A lone tyrosine, just after the methionine that begins the target chain, marks this site on a universal stress protein from Loigolactobacillus. The site also takes in helices, strands and their connecting loops. The binder is a 70-residue minibinder. All structures are models, and every verdict on binding is a prediction drawn from them rather than a measurement.

Target: MYQNILVPLDGSHNAKAALLEASQLAHHFKSTLHLVTIVNEQRYVPYGYGMAYPADLFADLNHRAEQILTEAQTLLREHKSTAVTTQAVVRGIPKKIIAEDYAKEHPIDLIVMGKSGVDALSRVILGSTTAYVVRHSPTNVLVISDPEDN

Starting binder: SEEIEELKELLEVLLENGAKPTYYVDNKELKKAFKEENPDADDKAFKKFLKKFFKGYGVEVIDEDEEEEQ

Here is the predicted structure of the unmutated complex.
Amino acid sequence: MYQNILVPLDGSHNAKAALLEASQLAHHFKSTLHLVTIVNEQRYVPYGYGMAYPADLFADLNHRAEQILTEAQTLLREHKSTAVTTQAVVRGIPKKIIAEDYAKEHPIDLIVMGKSGVDALSRVILGSTTAYVVRHSPTNVLVISDPEDN
Amino acid sequence: SEEIEELKELLEVLLENGAKPTYYVDNKELKKAFKEENPDADDKAFKKFLKKFFKGYGVEVIDEDEEEEQ
Repeated sequence: MYQNILVPLDGSHNAKAALLEASQLAHHFKSTLHLVTIVNEQRYVPYGYGMAYPADLFADLNHRAEQILTEAQTLLREHKSTAVTTQAVVRGIPKKIIAEDYAKEHPIDLIVMGKSGVDALSRVILGSTTAYVVRHSPTNVLVISDPEDN
Repeated sequence: SEEIEELKELLEVLLENGAKPTYYVDNKELKKAFKEENPDADDKAFKKFLKKFFKGYGVEVIDEDEEEEQ
């Protein structure tokens, strides 16, 4: 049990704290960490017809998502993590990917995620993505916050 | 059961790290293991077990039904 741990990453302090806790769990249980960054295309759908969409916006979003994964690997290396990792950039709605879709394709038995992401207000108890995952995921969810980010 | 013992190991690792995580349990496997040991138990008995179990580790348990209940 706890052999495949999903760690969603968005570059936030809480996601980095979740990653470090997940790496300690992975050391103990000899788990594989699934590092996933999600590009949410829905946030960029034009609300007016004829609105021009920059041709390279998704290339920029993918580059940023890959940077987040690179930062995560660097953080793990700096903390001398021995965990086996996989990484992916996934296109879709974050709450659906994390709670449902990624687990359909991978044998995830623990989700470790931050209390809130970059979009959440600093005083919110749970970010909207985290709240959805907690309510809808069939997988156990461990929610981590950075105590210094209050 | 083995599921309960592995959860204890997870919580002990988290405590050794000095973390105070919130663990949200809607775990059908843990519930199944509990009901095998307590075949007459209902969902209220399982939720009470979870709260006592995690309280000893300083972990918050969120119960969706409790938020709607008065």

Replacements always refer to the binder, and each variant is built on the running best and compared with it.

## Variant 1

With V13→I/N17→R/P21→A, the modelled interaction gets stronger. The starting design has no reliable placement on the target, but this one does. In the binder's first helix, I13 rests against target L25 and H28, while R17 lies along target E21 and Q24 and forms a salt bridge with E21. Binder A21, in the first strand, only grazes target L142, V143 and I144. Removing proline restores a backbone NH and may help that strand form, though the credit cannot be divided. All three replacements carry forward.

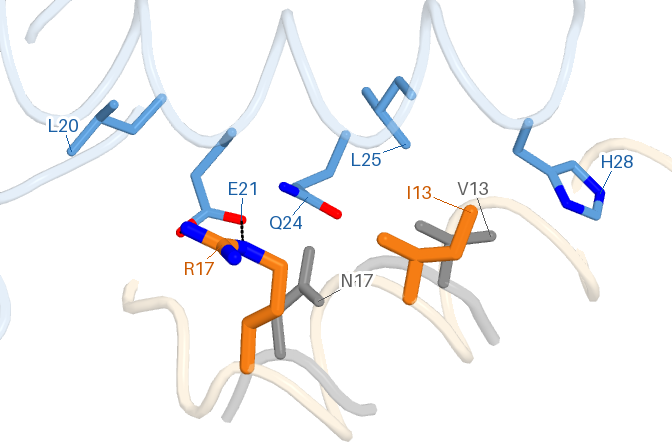
V13→I and N17→R near target L20, E21, Q24, L25 and H28, with old side chains in gray, new ones in orange and target residues in blue. In every panel, a dashed line is a polar contact in that particular model; the description keeps to bonds found in a majority of the models.

## Variant 2

L10→F/L14→I/Y24→W is expected to be a much weaker binder, and no convincing pose remains. In the running best, the binder's helix sets L10 against target Y2, L25 and F29, and L14 against target E21 and L142. Its strand residue Y24 touches target V134 and V143 and pairs its backbone with V141. Larger rings or a shifted branch could crowd these surfaces, but no single cause is isolated.

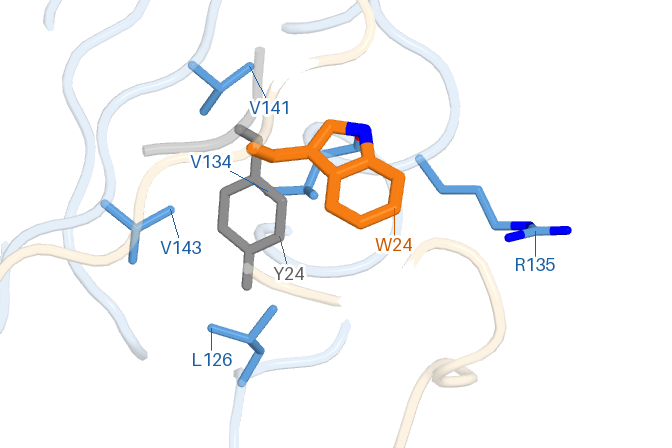
Y24→W beside target L126, V134, R135, V141 and V143.

## Variant 3

E6→I/R17→S leaves predicted affinity about where it was. Binder I6 keeps the glutamate's contacts with target M1 and F29 and adds Y2. Binder S17 gives up arginine's packing and salt bridge, but hydrogen bonds to target E21. Either both changes are tolerated or one offsets the other. Neither is kept.

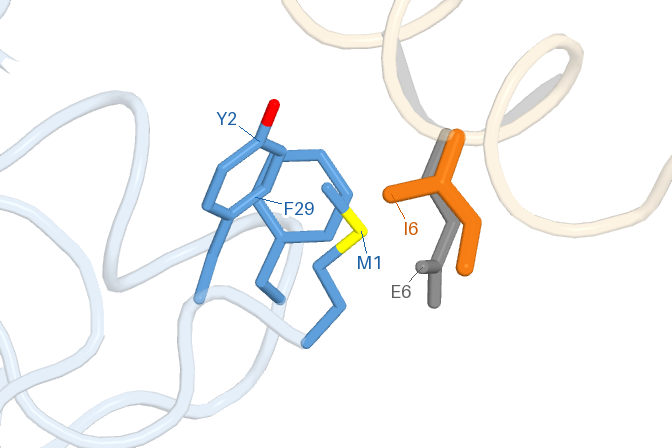
E6→I with target M1, Y2 and F29.

## Variant 4

T22→M/Y24→A outperforms the running best in silico. Both strand positions keep their backbone hydrogen bonds, to target V143 and V141 respectively. Binder M22 now also packs against V143, which A24 no longer reaches, although A24 still touches target V134. Elsewhere, binder I62 meets V134, while binder L14 and K20 lose contact with target E21 and P147 respectively. Flexible methionine may cover the nonpolar surface that tyrosine vacates. The pair is kept.

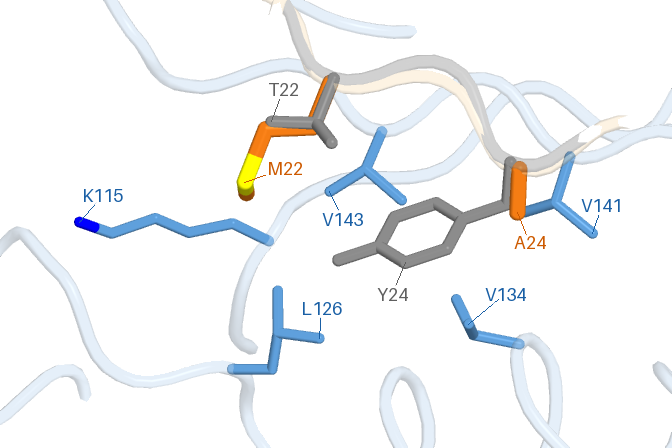
T22→M and Y24→A among target K115, L126, V134, V141 and V143.

## Variant 5

Y23→M is expected to enhance affinity. At this strand position, the binder's tyrosine touches target N140 and L142, whereas methionine touches only L142. The gain belongs to this replacement alone, though the contacts do not explain it. A pliable nonpolar chain may simply fit against leucine better than a rigid ring does. M23 joins the running best.

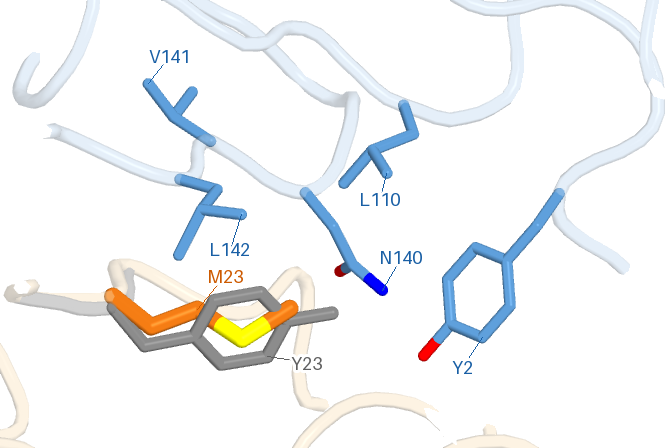
Y23→M near target Y2, L110, N140, V141 and L142.

## Variant 6

For E6→R/D26→M, the modelled interaction gets far weaker, and the binder has no dependable placement. In the running best, binder E6 hydrogen bonds to the backbone of target M1 and packs against M1, Y2 and F29. Binder D26, in the loop after the strand, makes a backbone hydrogen bond to target N140. A positive charge may sit poorly by the target's amino terminus, or methionine may reshape the loop.

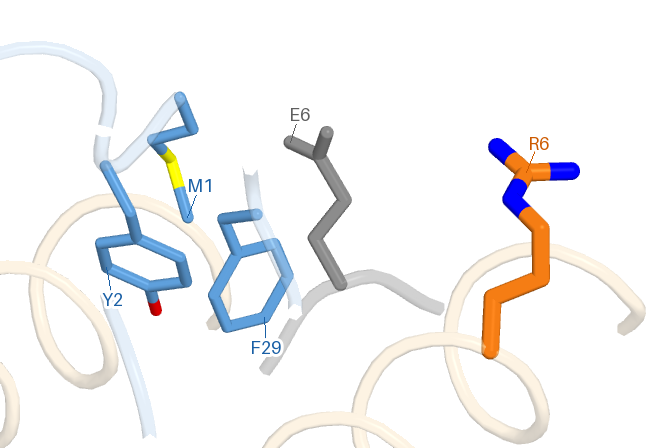
E6→R, laid onto the earlier design's pose, with target M1, Y2 and F29.

## Variant 7

M22→V/E66→R underperforms in silico. Binder V22 keeps the backbone pairing with target V143 but loses methionine's side-chain packing there. In the fourth helix, binder R66 gains a hydrogen bond to the backbone of target S137, where glutamate had no lasting contact. Binder K20 loses its bond to target N150, and M23 takes over from V25 against target N140. Valine's shorter reach is a plausible cause, though unproven.

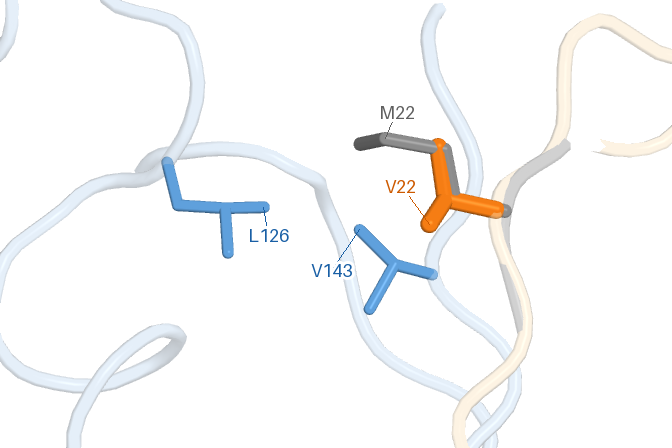
M22→V next to target L126 and V143.

## Variant 8

K20→V/E66→D is expected to reduce affinity. At the start of the binder's strand, valine preserves the backbone pairing with target S145 and the packing on S145 and P147, but cannot make lysine's hydrogen bond to target N150. Position 66 has no steady contact with either acid. Binder M23 again replaces V25 against target N140. The loss of a long, polar side chain at position 20 may be the cost.

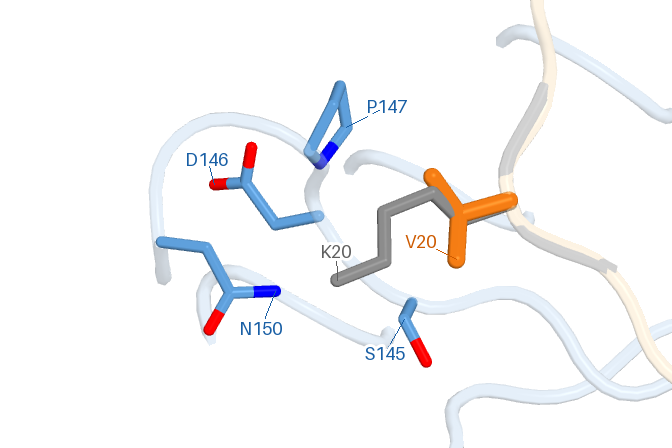
K20→V with target S145, D146, P147 and N150.

## Variant 9

A24→K/L30→M is expected to be a stronger binder. Binder K24 retains the backbone pairing with target V141, packs against V134 and V141, and hydrogen bonds to the backbone of target S137 and T139. Lysine suits such a spot, since its carbon chain can lie on valines while its amine reaches loop carbonyls. Position 30, in the second helix, stays clear of the target, and binder V25 loses contact with target N140. K24 is the likelier contributor, and both replacements carry forward.

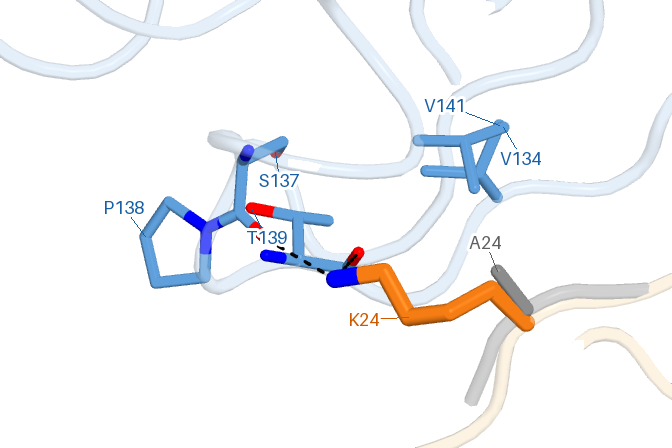
A24→K beside target V134, S137, P138, T139 and V141.

## Variant 10

With E16→K/A19→V/F53→L, the modelled interaction is essentially unchanged. Binder V19, in the loop before the strand, adds target I144 to alanine's contact with target E21. Helix positions 16 and 53 make no persistent contact before or after. Binder M23 and M30 pick up target N140 and M1 respectively, but the extra contacts bring no net gain, and the running best stands.

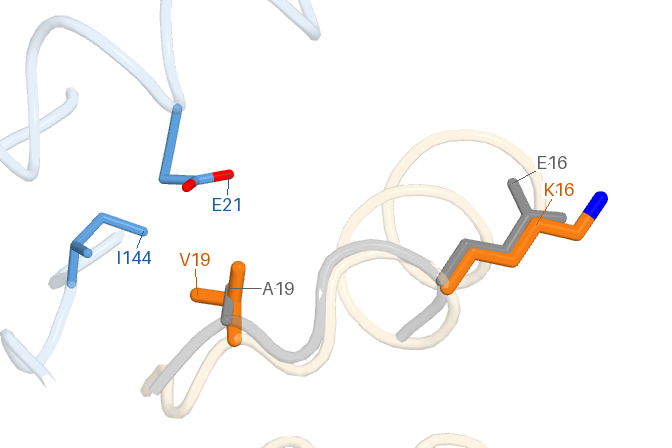
A19→V and E16→K near target E21 and I144.

## Variant 11

E9→Y/L10→Y/R17→S is expected to reduce affinity sharply, and the model finds no credible pose. The running best uses binder E9 to hydrogen bond to target H28 and touch F29, L10 to pack among target Y2, L25 and F29, and R17 to pair with target E21. Serine at 17 was compatible with a pose in variant 3, so suspicion falls on the tyrosines, which may be too bulky between the helices.

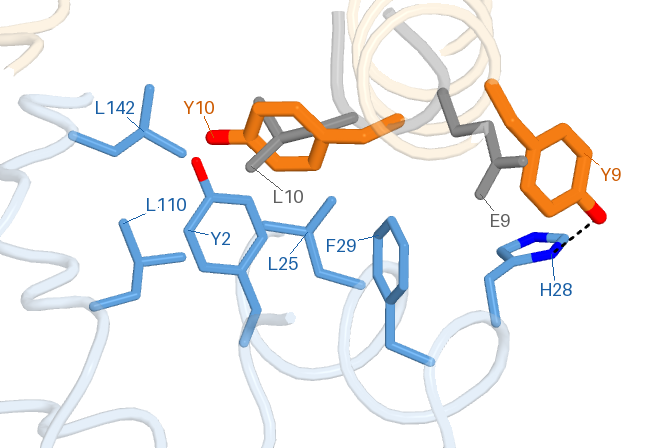
E9→Y and L10→Y with target Y2, L25, H28, F29, L110 and L142.

## Variant 12

R17→G/I62→E underperforms badly in silico. Glycine loses arginine's contacts with target E21 and Q24, and may also loosen the binder's helix. Binder E62 still touches target V134, but now places a charge against a nonpolar side chain. Binder A19 leaves target E21, and binder E67 loses a salt bridge with target R135. New packing by binder L14 on E21 and M22 on V134 does not compensate. Either replacement could be responsible.

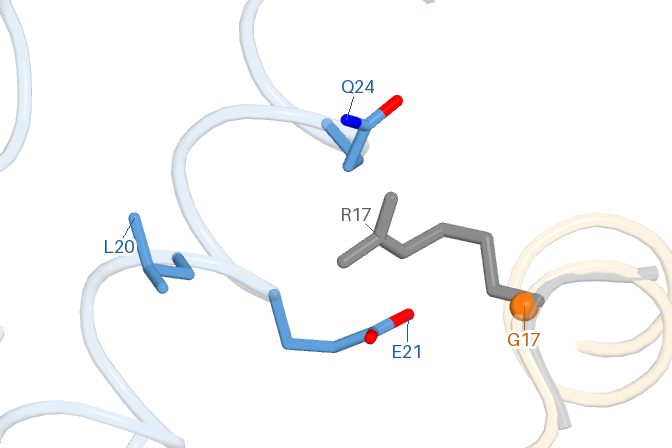
R17→G near target L20, E21 and Q24.

## Variant 13

L7→A/L10→Q is expected to be a far weaker binder, with no trustworthy pose. Binder L7 only brushes target Y2 in the running best, whereas L10 sits among target Y2, L25 and F29. A polar amide in that hydrophobic cluster is the more likely problem. Every replacement of L10 so far coincides with a lost pose, although each comes with other changes.

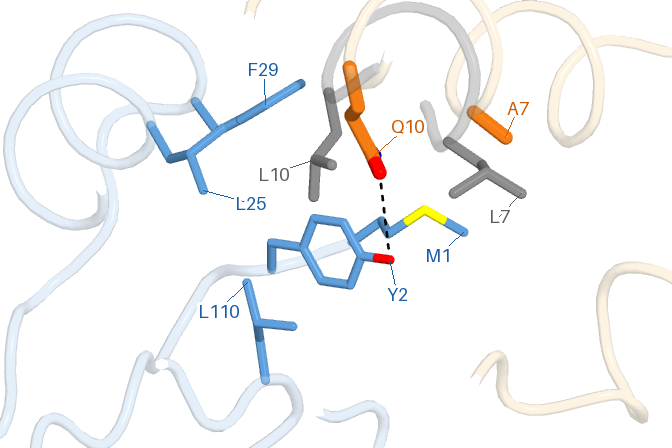
L7→A and L10→Q with target M1, Y2, L25, F29 and L110.

## Variant 14

A19→V, now alone, performs about like the running best in silico. Valine again touches target I144 as well as E21. Binder K24 trades its hydrogen bond to the backbone of target T139 for one to V134, and binder R17 and K20 lose packing on target E21 and S145 respectively. The extra bulk seems to redistribute contacts without improving the fit, and A19 stays.

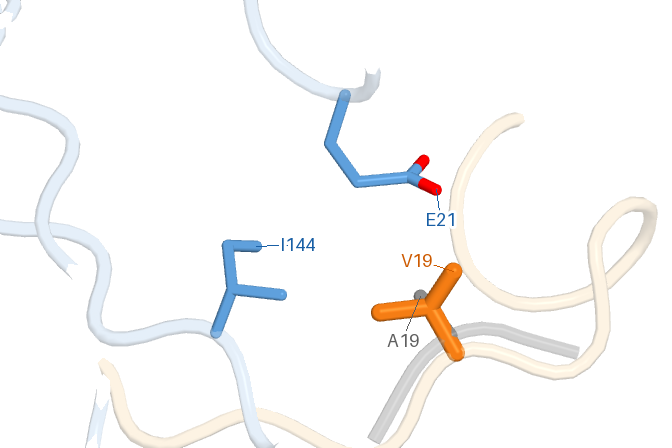
A19→V beside target E21 and I144.

## Variant 15

With A45→D, the modelled interaction gets weaker. Neither residue at this position in the binder's third helix has a steady target contact, yet the salt bridge between binder E67 and target R135 disappears. The effect appears indirect. Aspartate favors helices less than alanine does and might disturb the fold, but the contacts do not establish this.

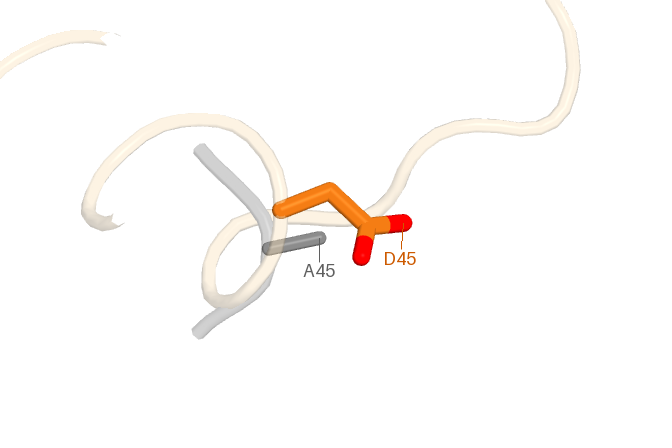
A45→D, with no target residue close enough to be drawn.

## Variant 16

E3→A/E6→P/K24→E is expected to reduce affinity greatly. Binder A3 loses touch with target M1. Binder P6 still meets M1 and Y2, but gives up target F29 and the hydrogen bond to M1, and proline can distort a helix. Binder E24 keeps its backbone pairing and its contact with target V134, but loses the packing on V141 and the bonds to S137 and T139, as a carboxylate cannot donate to carbonyls. Binder E67 also parts from target R135. Several losses probably add up.

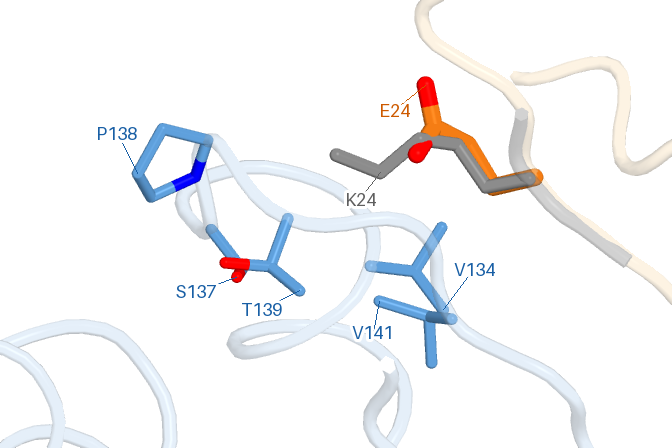
K24→E with target V134, S137, P138, T139 and V141.

## Variant 17

K20→F/K24→W underperforms by a wide margin in silico and yields no reliable pose. These binder lysines flank the paired strand, with K20 bonding to target S145 and N150, and K24 to target S137, T139 and V141. Neither aromatic offers lysine's flexibility or charged tip. Both variants carrying W24 lose their pose, which suggests that tryptophan fits poorly even though tyrosine was accommodated, but neither tests it alone.

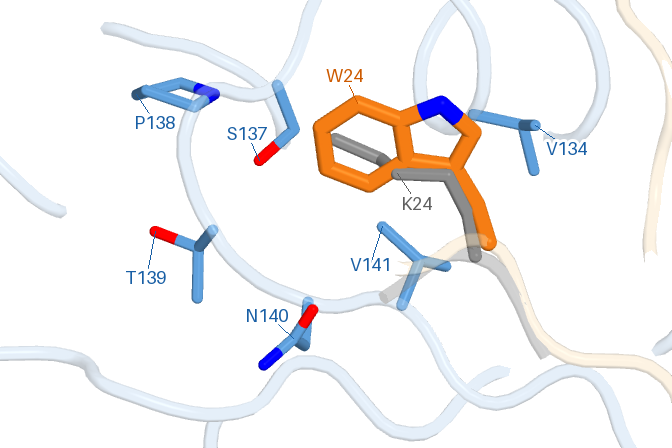
K24→W near target V134, S137, P138, T139, N140 and V141.

## Variant 18

K8→E/V61→Y/E64→S is expected to enhance affinity. Binder position 8, in the first helix, and position 61, in a loop, have no lasting target contact before or after. Binder S64, in the fourth helix, comes only into light contact with target V134 and R135, and binder V25 regains target N140. These modest shifts do not clearly account for the gain. All three replacements are kept.

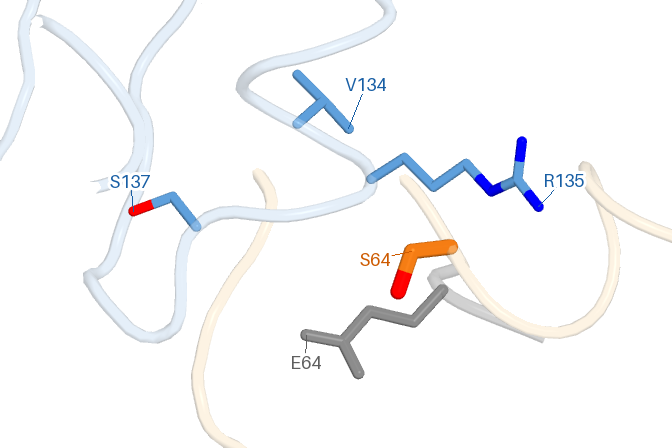
E64→S next to target V134, R135 and S137.

## Variant 19

E6→D/L7→A/E9→D is expected to be a weaker binder. In the binder's first helix, D6 keeps the glutamate's contacts with target M1, Y2 and F29, and A7 still grazes Y2. Binder D9 retains the hydrogen bond to target H28 and the contact with F29, and also packs on H28. Only binder V25 loses a partner, target N140. The contacts explain little, though aspartates may make the helix less stable. The running best is unchanged.

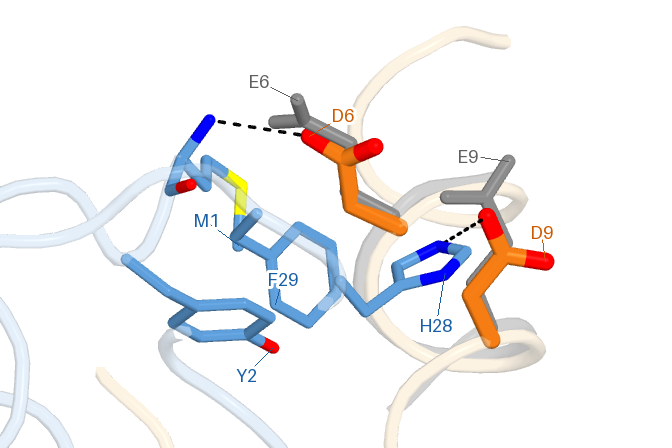
E6→D and E9→D with target M1, Y2, H28 and F29.

## What the target wants

The best design overall is variant 18, which has a confidently modelled interface and is expected to be a much stronger binder than the start.

Final binder: SEEIEELEELLEILLERGAKAMMKVDNKEMKKAFKEENPDADDKAFKKFLKKFFKGYGVEYIDSDEEEEQ

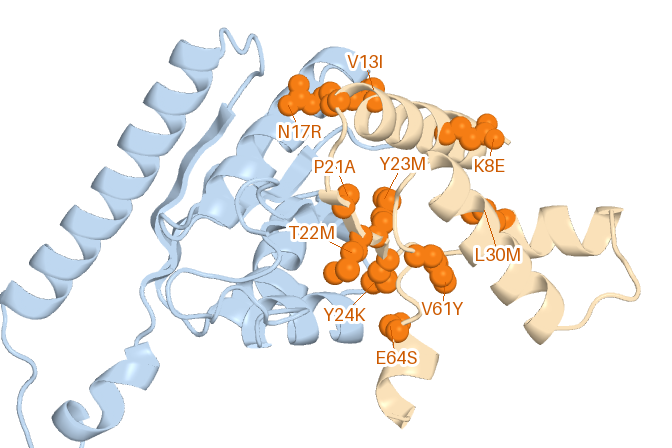
The whole final complex, with the target in pale blue, the binder in pale orange and side chains that differ from the start as orange spheres.

The predictions favor a helix and a strand working together. On the binder's helix, aliphatic L10, I13 and L14 cover target Y2, L25, H28, F29 and L142. Long polar side chains border them, with binder E6 at target M1, E9 at target H28 and R17 at target E21. Positions 6 and 17 allow some latitude, since isoleucine and serine together make little predicted difference.

The binder's strand pairs its backbone at positions 20, 22 and 24 with target S145, V143 and V141, and binder D26 continues the bonding to target N140. The models favor flexible side chains here: methionine at 22 against target L126 and V143, methionine at 23 against target L142, and lysine at 20 and 24, the latter reaching the backbone of target S137 and T139. Nonpolar binder I62 helps cover target V134.

The predictions argue against aromatic or polar residues at binder position 10, tryptophan or glutamate at 24, valine at 20 or 22, a charge at 62, and proline, glycine or aspartate in the first helix. These warnings come from combined replacements, so each is provisional. The isolated changes show that an added contact, as with A19→V, need not raise predicted affinity, and that a replacement away from the interface, such as A45→D, can still lower it.